Student: The target is a peptide carrier protein from Streptomyces: MAHPGSDPITLEELENWLIARVGEYVPDLEEAVDPHQELGEYGLDSVAVVAFTADVEDWLGVQVEPTAVWDHPTIAQLAKFLLEGRDQAGTA

The starting nanobody, numbered sequentially like the target, is: EVQLVESGGGLVQPGGSLTLSCAASGFTVSEEYMAWYRQAPGKKRELVAGISRSGRTKYMDSVKGRFTISRDNAKNSVYLQMNSLRAEDTAVYYCAALIATSETIYRYWGQGTLVTVSS

Predicted structure:
């Protein structure tokens, strides 16, 4: 049995964390970010995407290329990729 | 084995200060996202403060300007300086580390240290 002092983060927790980070890069955000709406619809341009992915890497310790946001353009898709897909993505 | 050991909790009056410490082993604190969470009775555990791998910090709104997260890489430790304490800061405080593996991202917890702010 694993020690009771550890657990994997959940997809929902990662989604919520990413939503909070996106808010740093979207000026005048007046609505909650919908995890199923494409991030480009909120006005996230390529400079902001580069900054956002560097921020994710700095905080989470995972390498995140800006292309991951284009390939997984919603918070739900990106969170799933970061949590579940990156382990095996390069081998298939 | 990853271990996190908190210390420094206790009873303090409103307006007082306390420093919490978190000694880490099994990994290097400067290479991971480190955070402090707290859990008040009957409430969900909530993020209080975090420090990124490069040293950037974030705080929940209610503690901004009063709490400071920091680390000492030589001692492999993370600290939470708590100033201007209020009754609503009463909680068990937990040190946490988010460590990414090839499979997923794990969150490791310490045992917790109790902070009681009471007049």
């Amino acid at each position: 049995m694993a020690h009771p002092g550890s657990d994997p983060i959940t997809l929902e927790e990662l989604e919520n964390w990413l939503i909070a980070r996106v808010g740093e890069y979207v000026p005048d955000l007046e609505e909650a970010v919908d995890p199923h709406q494409e991030l480009g619809e909120y006005g996230l341009d390529s400079v902001a995407v580069v900054a956002f992915t560097a921020d994710v890497e700095d905080w989470l310790g995972v390498q995140v290329e800006p292309t991951a946001v284009w390939d997984h353009p919603t918070i739900a898709q990106l969170a799933k990729f970061l949590l579940e897909g990156r382990d095996q993505a390069g081998t298939a | 084995e990853v271990q996190l050991v908190e210390s420094g909790g206790g009873l303090v009056q409103p307006g007082g200060s306390l420093t919490l410490s978190c000694a880490a082993s099994g990994f290097t604190v400067s290479e991971e996202y480190m955070a402090w969470y707290r859990q008040a009775p009957g409430k969900k555990r909530e993020l209080v403060a975090g420090i990124s791998r490069s040293g950037r910090t974030k705080y929940m709104d209610s503690v901004k300007g009063r709490f400071t997260i920091s680390r000492d890489n030589a001692k492999n430790s993370v600290y939470l300086q708590m100033n201007s304490l209020r009754a609503e800061d009463t909680a068990v405080y937990y040190c946490a580390a988010l460590i990414a593996t090839s499979e997923t991202i794990y969150r490791y917890w310490g045992q917790g240290t109790l902070v009681t702010v009471s007049s």

Tutor: All structures and outcomes here are computed predictions, plausible but not confirmed by measurement.

Student: The binder's S102, in CDR3, only grazes the target's R86 and D87. What does S102->A do?

Tutor: It is predicted to be neutral. Alanine grazes the same pair, so the hydroxyl probably contributes little. The start remains the running best.

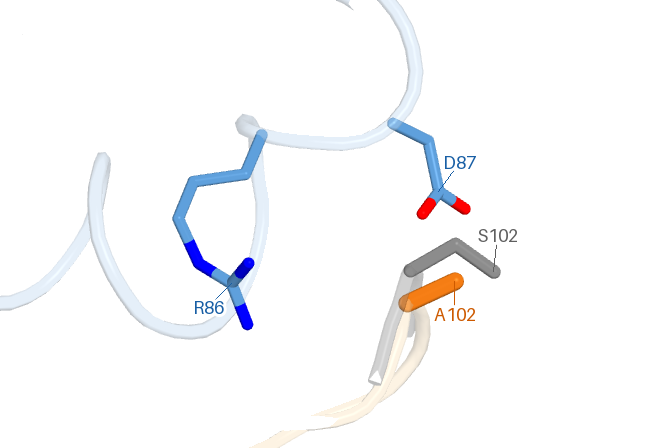
S102->A beside target R86 and D87, with the old side chain gray, the new one orange and target residues blue. Only one of the repeated predictions is pictured each time, with dashes for its possible hydrogen bonds; the text follows the consensus of the predictions, so the two can differ.

Student: What about S102->E, beside that same pair?

Tutor: Predicted binding is about the same, so serine stays. Binder I105 gains contact with target L60, but the glutamate forms no salt bridge with R86 and seems too peripheral to matter.

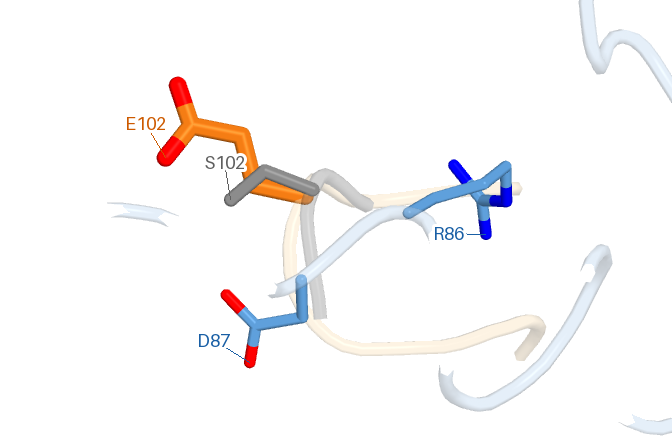
S102->E beside target R86 and D87.

Student: Next is S102->Y + R107->H. Binder R107 forms salt bridges with target D7 and E13, packs against I9 and pairs backbones with D7.

Tutor: This variant is predicted to bind worse. Histidine keeps only the backbone hydrogen bond, and tyrosine hardly reaches the target. Despite added packing elsewhere, losing arginine's contacts is the likely cost, though that change isn't isolated.

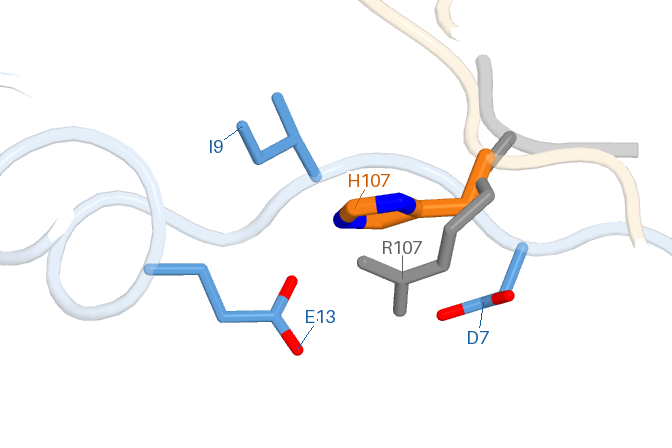
R107->H with target D7, I9 and E13.

Student: And L98->F + T104->G? In CDR3, L98 brushes target I9 and L60, while T104 brushes P8, L83 and R86.

Tutor: The pair is predicted to be beneficial and becomes the running best. F98 packs against target I9, while G104 remains marginal. Binder E103 reaches target M1 and H3, and I105 reaches L60, though binder K58 loses its salt bridge to E24. The ring may fill space while glycine relaxes the loop, but neither can be credited alone.

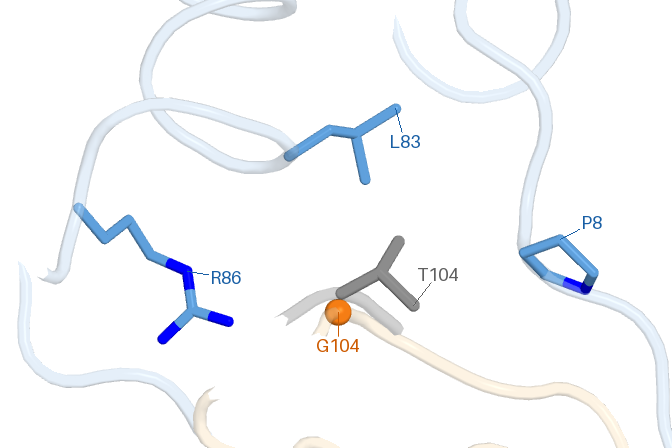
T104->G with target P8, L83 and R86.

Student: What of R56->F + S102->K? R56, in CDR2, bridges to target D55 and D58 but sits near the like-charged R21. Binder S102 now rests against target D87.

Tutor: The prediction is neutral, and the running best stands. F56 just skims target D58 and W59, K102 has no stable contact, and binder E103 leaves target M1. Relief from repulsion may offset the lost bridges.

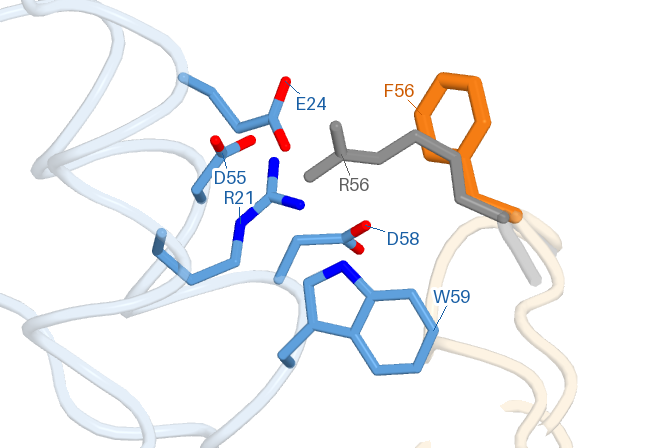
R56->F with target R21, E24, D55, D58 and W59.

Student: In CDR1, Y33 lies against the target's W59. How does Y33->A fare?

Tutor: It is predicted to bind better and is carried forward. Alanine still packs against W59, so the contacts don't explain the gain. Perhaps a small side chain fits more comfortably beside the bulky indole.

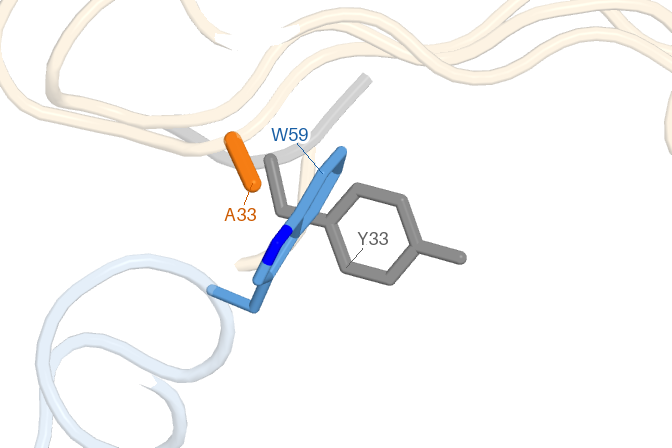
Y33->A beside target W59.

Student: Then R53->Y? This CDR2 arginine hydrogen-bonds to the backbone of target E57 and D58, and packs against D58 and G61.

Tutor: That variant is predicted to bind far worse. Tyrosine retains only the D58 packing, and a new contact between binder T101 and target H3 doesn't compensate. Arginine probably anchors this helix end, where exposed carbonyls welcome hydrogen-bond donors.

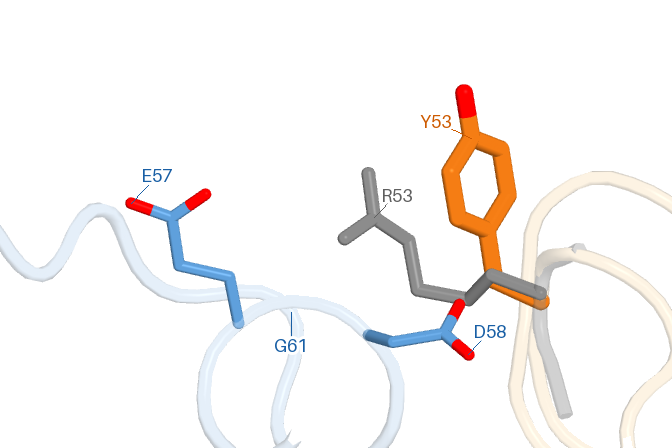
R53->Y with target E57, D58 and G61.

Student: Consider E103->Y + Y106->V. Binder E103 touches target M1 and hydrogen-bonds to H3, while Y106 lies against target H3, S6 and P8.

Tutor: Together they are predicted to be deleterious. Y103 finds no lasting partner, and V106 only skims target S6, D7 and P8. Binder Y108 also loses its bond to H3, and I105 its contact with L83. The hold on the target's N-terminal stretch seems to loosen, through either change or both.

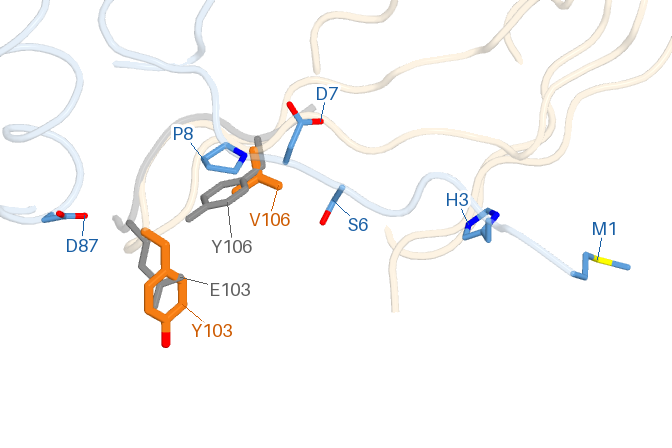
E103->Y + Y106->V with target M1, H3, S6, D7, P8 and D87.

Student: What about I105->L + Y106->L? Besides that tyrosine, this replaces binder I105, which pairs backbones with target I9 and packs against I9, L60, V62 and L83.

Tutor: Binding is predicted to be worse. L105 keeps the backbone bond but loses V62 and L83, L106 retains only P8, and binder Y108 loses its bond to H3. Both replacements are hydrophobic, so shape probably matters here too.

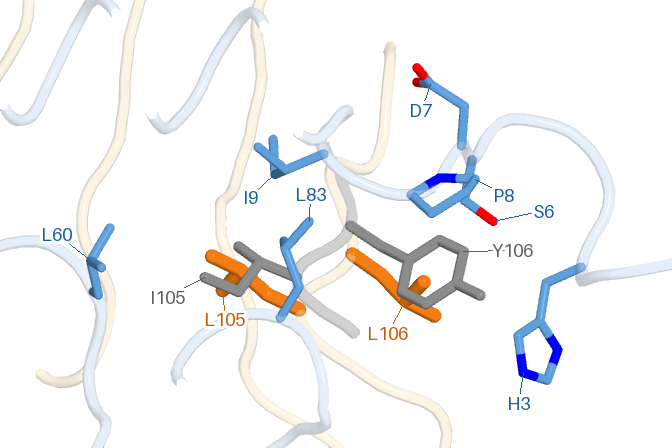
I105->L + Y106->L with target H3, S6, P8, I9, L60 and L83.

Student: Binder A33 sits against target W59. What happens with A33->R?

Tutor: The change is predicted to be deleterious. Arginine still touches W59, but binder R53 loses packing against target D58, and framework W109 loses its backbone bond to target G5. Alanine outranks both tyrosine and arginine, which suggests limited room.

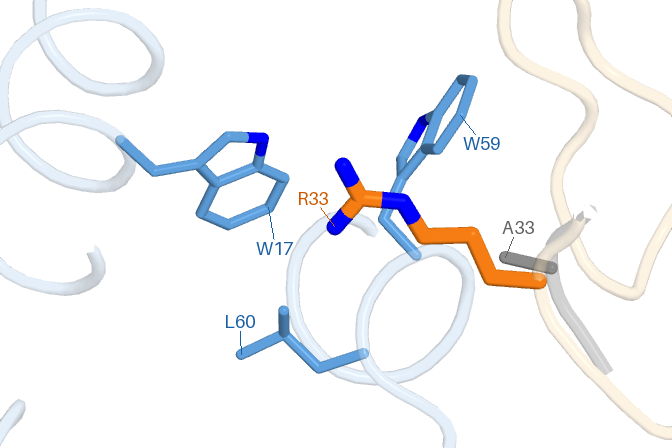
A33->R with target W17, W59 and L60.

Student: And K58->E? The binder's K58, in CDR2, rests against target W59, close to the positive R21.

Tutor: This variant is predicted to bind better and becomes the running best. E58 keeps the W59 contact and forms a salt bridge with R21, while binder T101 and Y108 gain packing against target H3. Turning repulsion into attraction apparently outweighs the nearby negative target E24 and the lost bridge from binder R56 to target D58.

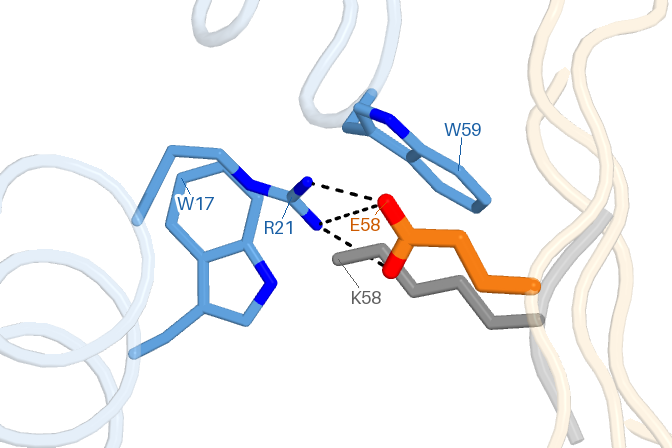
K58->E with target W17, R21 and W59.

Student: In CDR3, Y108 hydrogen-bonds to target H3 and packs against H3 and S6. What does Y108->N do?

Tutor: It is predicted to bind worse. Asparagine keeps only S6, and binder T101, E103 and Y106 lose their H3 contacts too. The ring may hold that histidine in place for its neighbours.

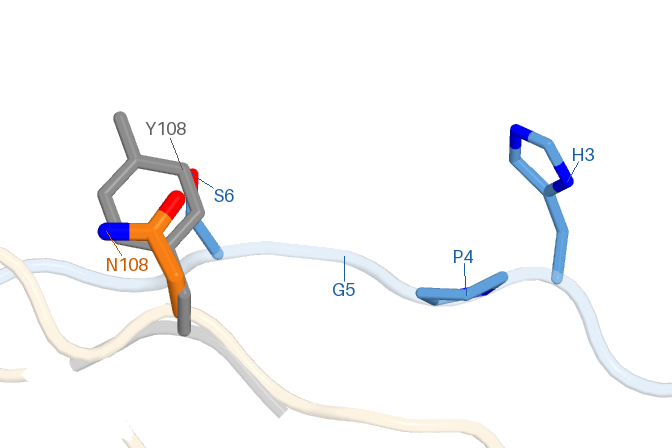
Y108->N with target H3, P4, G5 and S6.

Student: And Y108->Q, replacing the same ring with a longer amide?

Tutor: That is also predicted to be deleterious. Glutamine bonds to the backbone of target G5 instead. Binder T101 and E103 lose their H3 contacts, and R53 its bond to target E57. Extra reach seems no substitute for an aromatic surface.

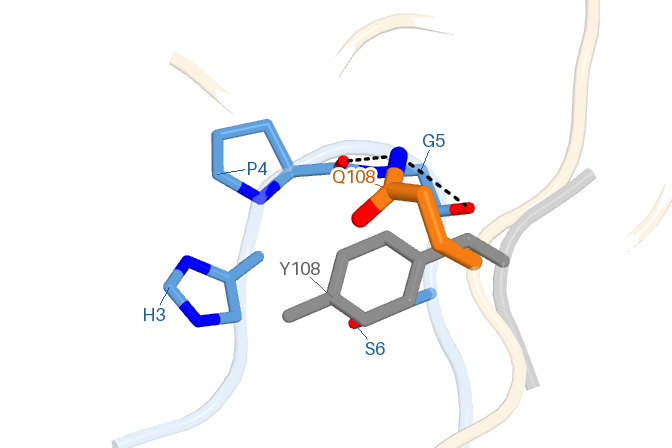
Y108->Q with target H3, P4, G5 and S6.

Student: How about S54->Y + R56->N? Binder S54 hydrogen-bonds to target D58 through both backbone and side chain, and R56 bridges to target D55.

Tutor: The pair is predicted to bind worse. Y54 keeps the backbone bond, packs against D58 and bonds to target E57, while N56 bonds to D58. These contacts apparently don't repay the loss of serine's side-chain bond and the salt bridge, though the two changes can't be separated.

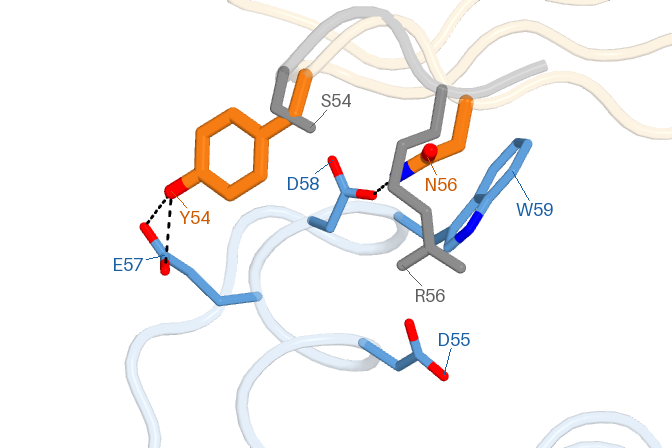
S54->Y + R56->N with target D55, E57, D58 and W59.

Student: Binder E58 bridges to target R21, touches W59 and sits near E24. What about E58->L?

Tutor: Worse binding is predicted. Leucine keeps only the W59 packing, and binder I105 slips off target L83. Since glutamate beats both lysine and leucine, its negative charge is the likely advantage.

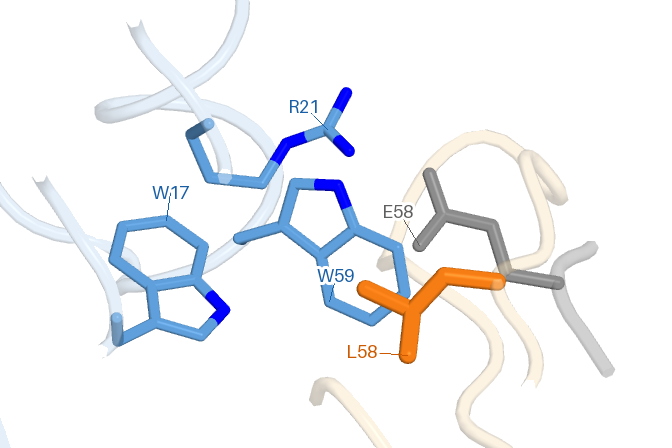
E58->L with target W17, R21 and W59.

Student: And G104->N + R107->S? Binder G104 has no stable contact, while R107 holds target D7, I9 and E13.

Tutor: This variant is predicted to bind far worse, and the nanobody shifts on the target. N104 makes a backbone bond to target R86, and S107 bonds to D7's backbone, but both salt bridges and the I9 packing disappear. Both variants lacking R107 fare poorly, which points to the arginine, though losing glycine's flexibility may contribute.

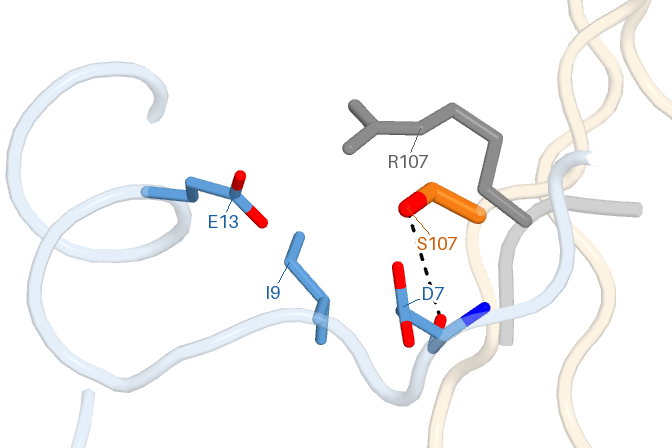
R107->S with target D7, I9 and E13.

Student: Which design is best overall?

Tutor: The one carrying Y33->A + K58->E + L98->F + T104->G. It is predicted to bind far better than the start, with moderate confidence in the modelled interface: EVQLVESGGGLVQPGGSLTLSCAASGFTVSEEAMAWYRQAPGKKRELVAGISRSGRTEYMDSVKGRFTISRDNAKNSVYLQMNSLRAEDTAVYYCAAFIATSEGIYRYWGQGTLVTVSS

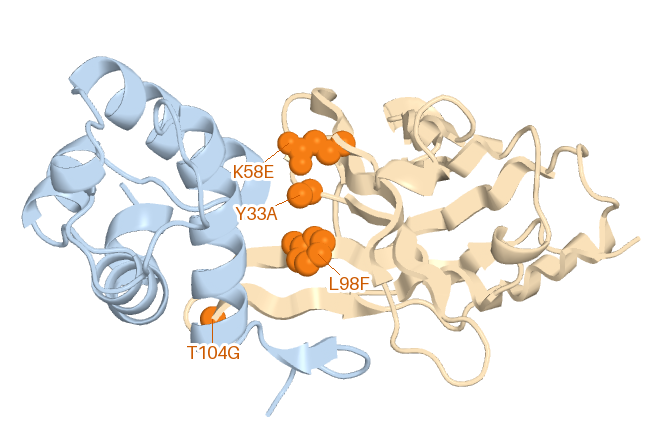
The final complex, with the target pale blue, the binder pale orange and side chains that differ from the start as orange spheres.

Student: What does this target want from a binder?

Tutor: The predictions favor two grips. In one, CDR3 pairs backbones with target D7 and I9. It wants a positive R107 for target D7 and E13, hydrophobic I105 and F98 against I9, and aromatic Y106 and Y108 around H3. F98 is favored together with a flexible G104.

In the other, binder S52, R53 and S54 hydrogen-bond around target D58, a small A33 sits against W59, and an acidic binder E58 faces target R21.

Binder position 102 appears tolerant. The predictions argue against bulk at 33, a positive or hydrophobic residue at 58, replacing R53 or R107, and trading the tyrosines at 106 and 108 for smaller side chains.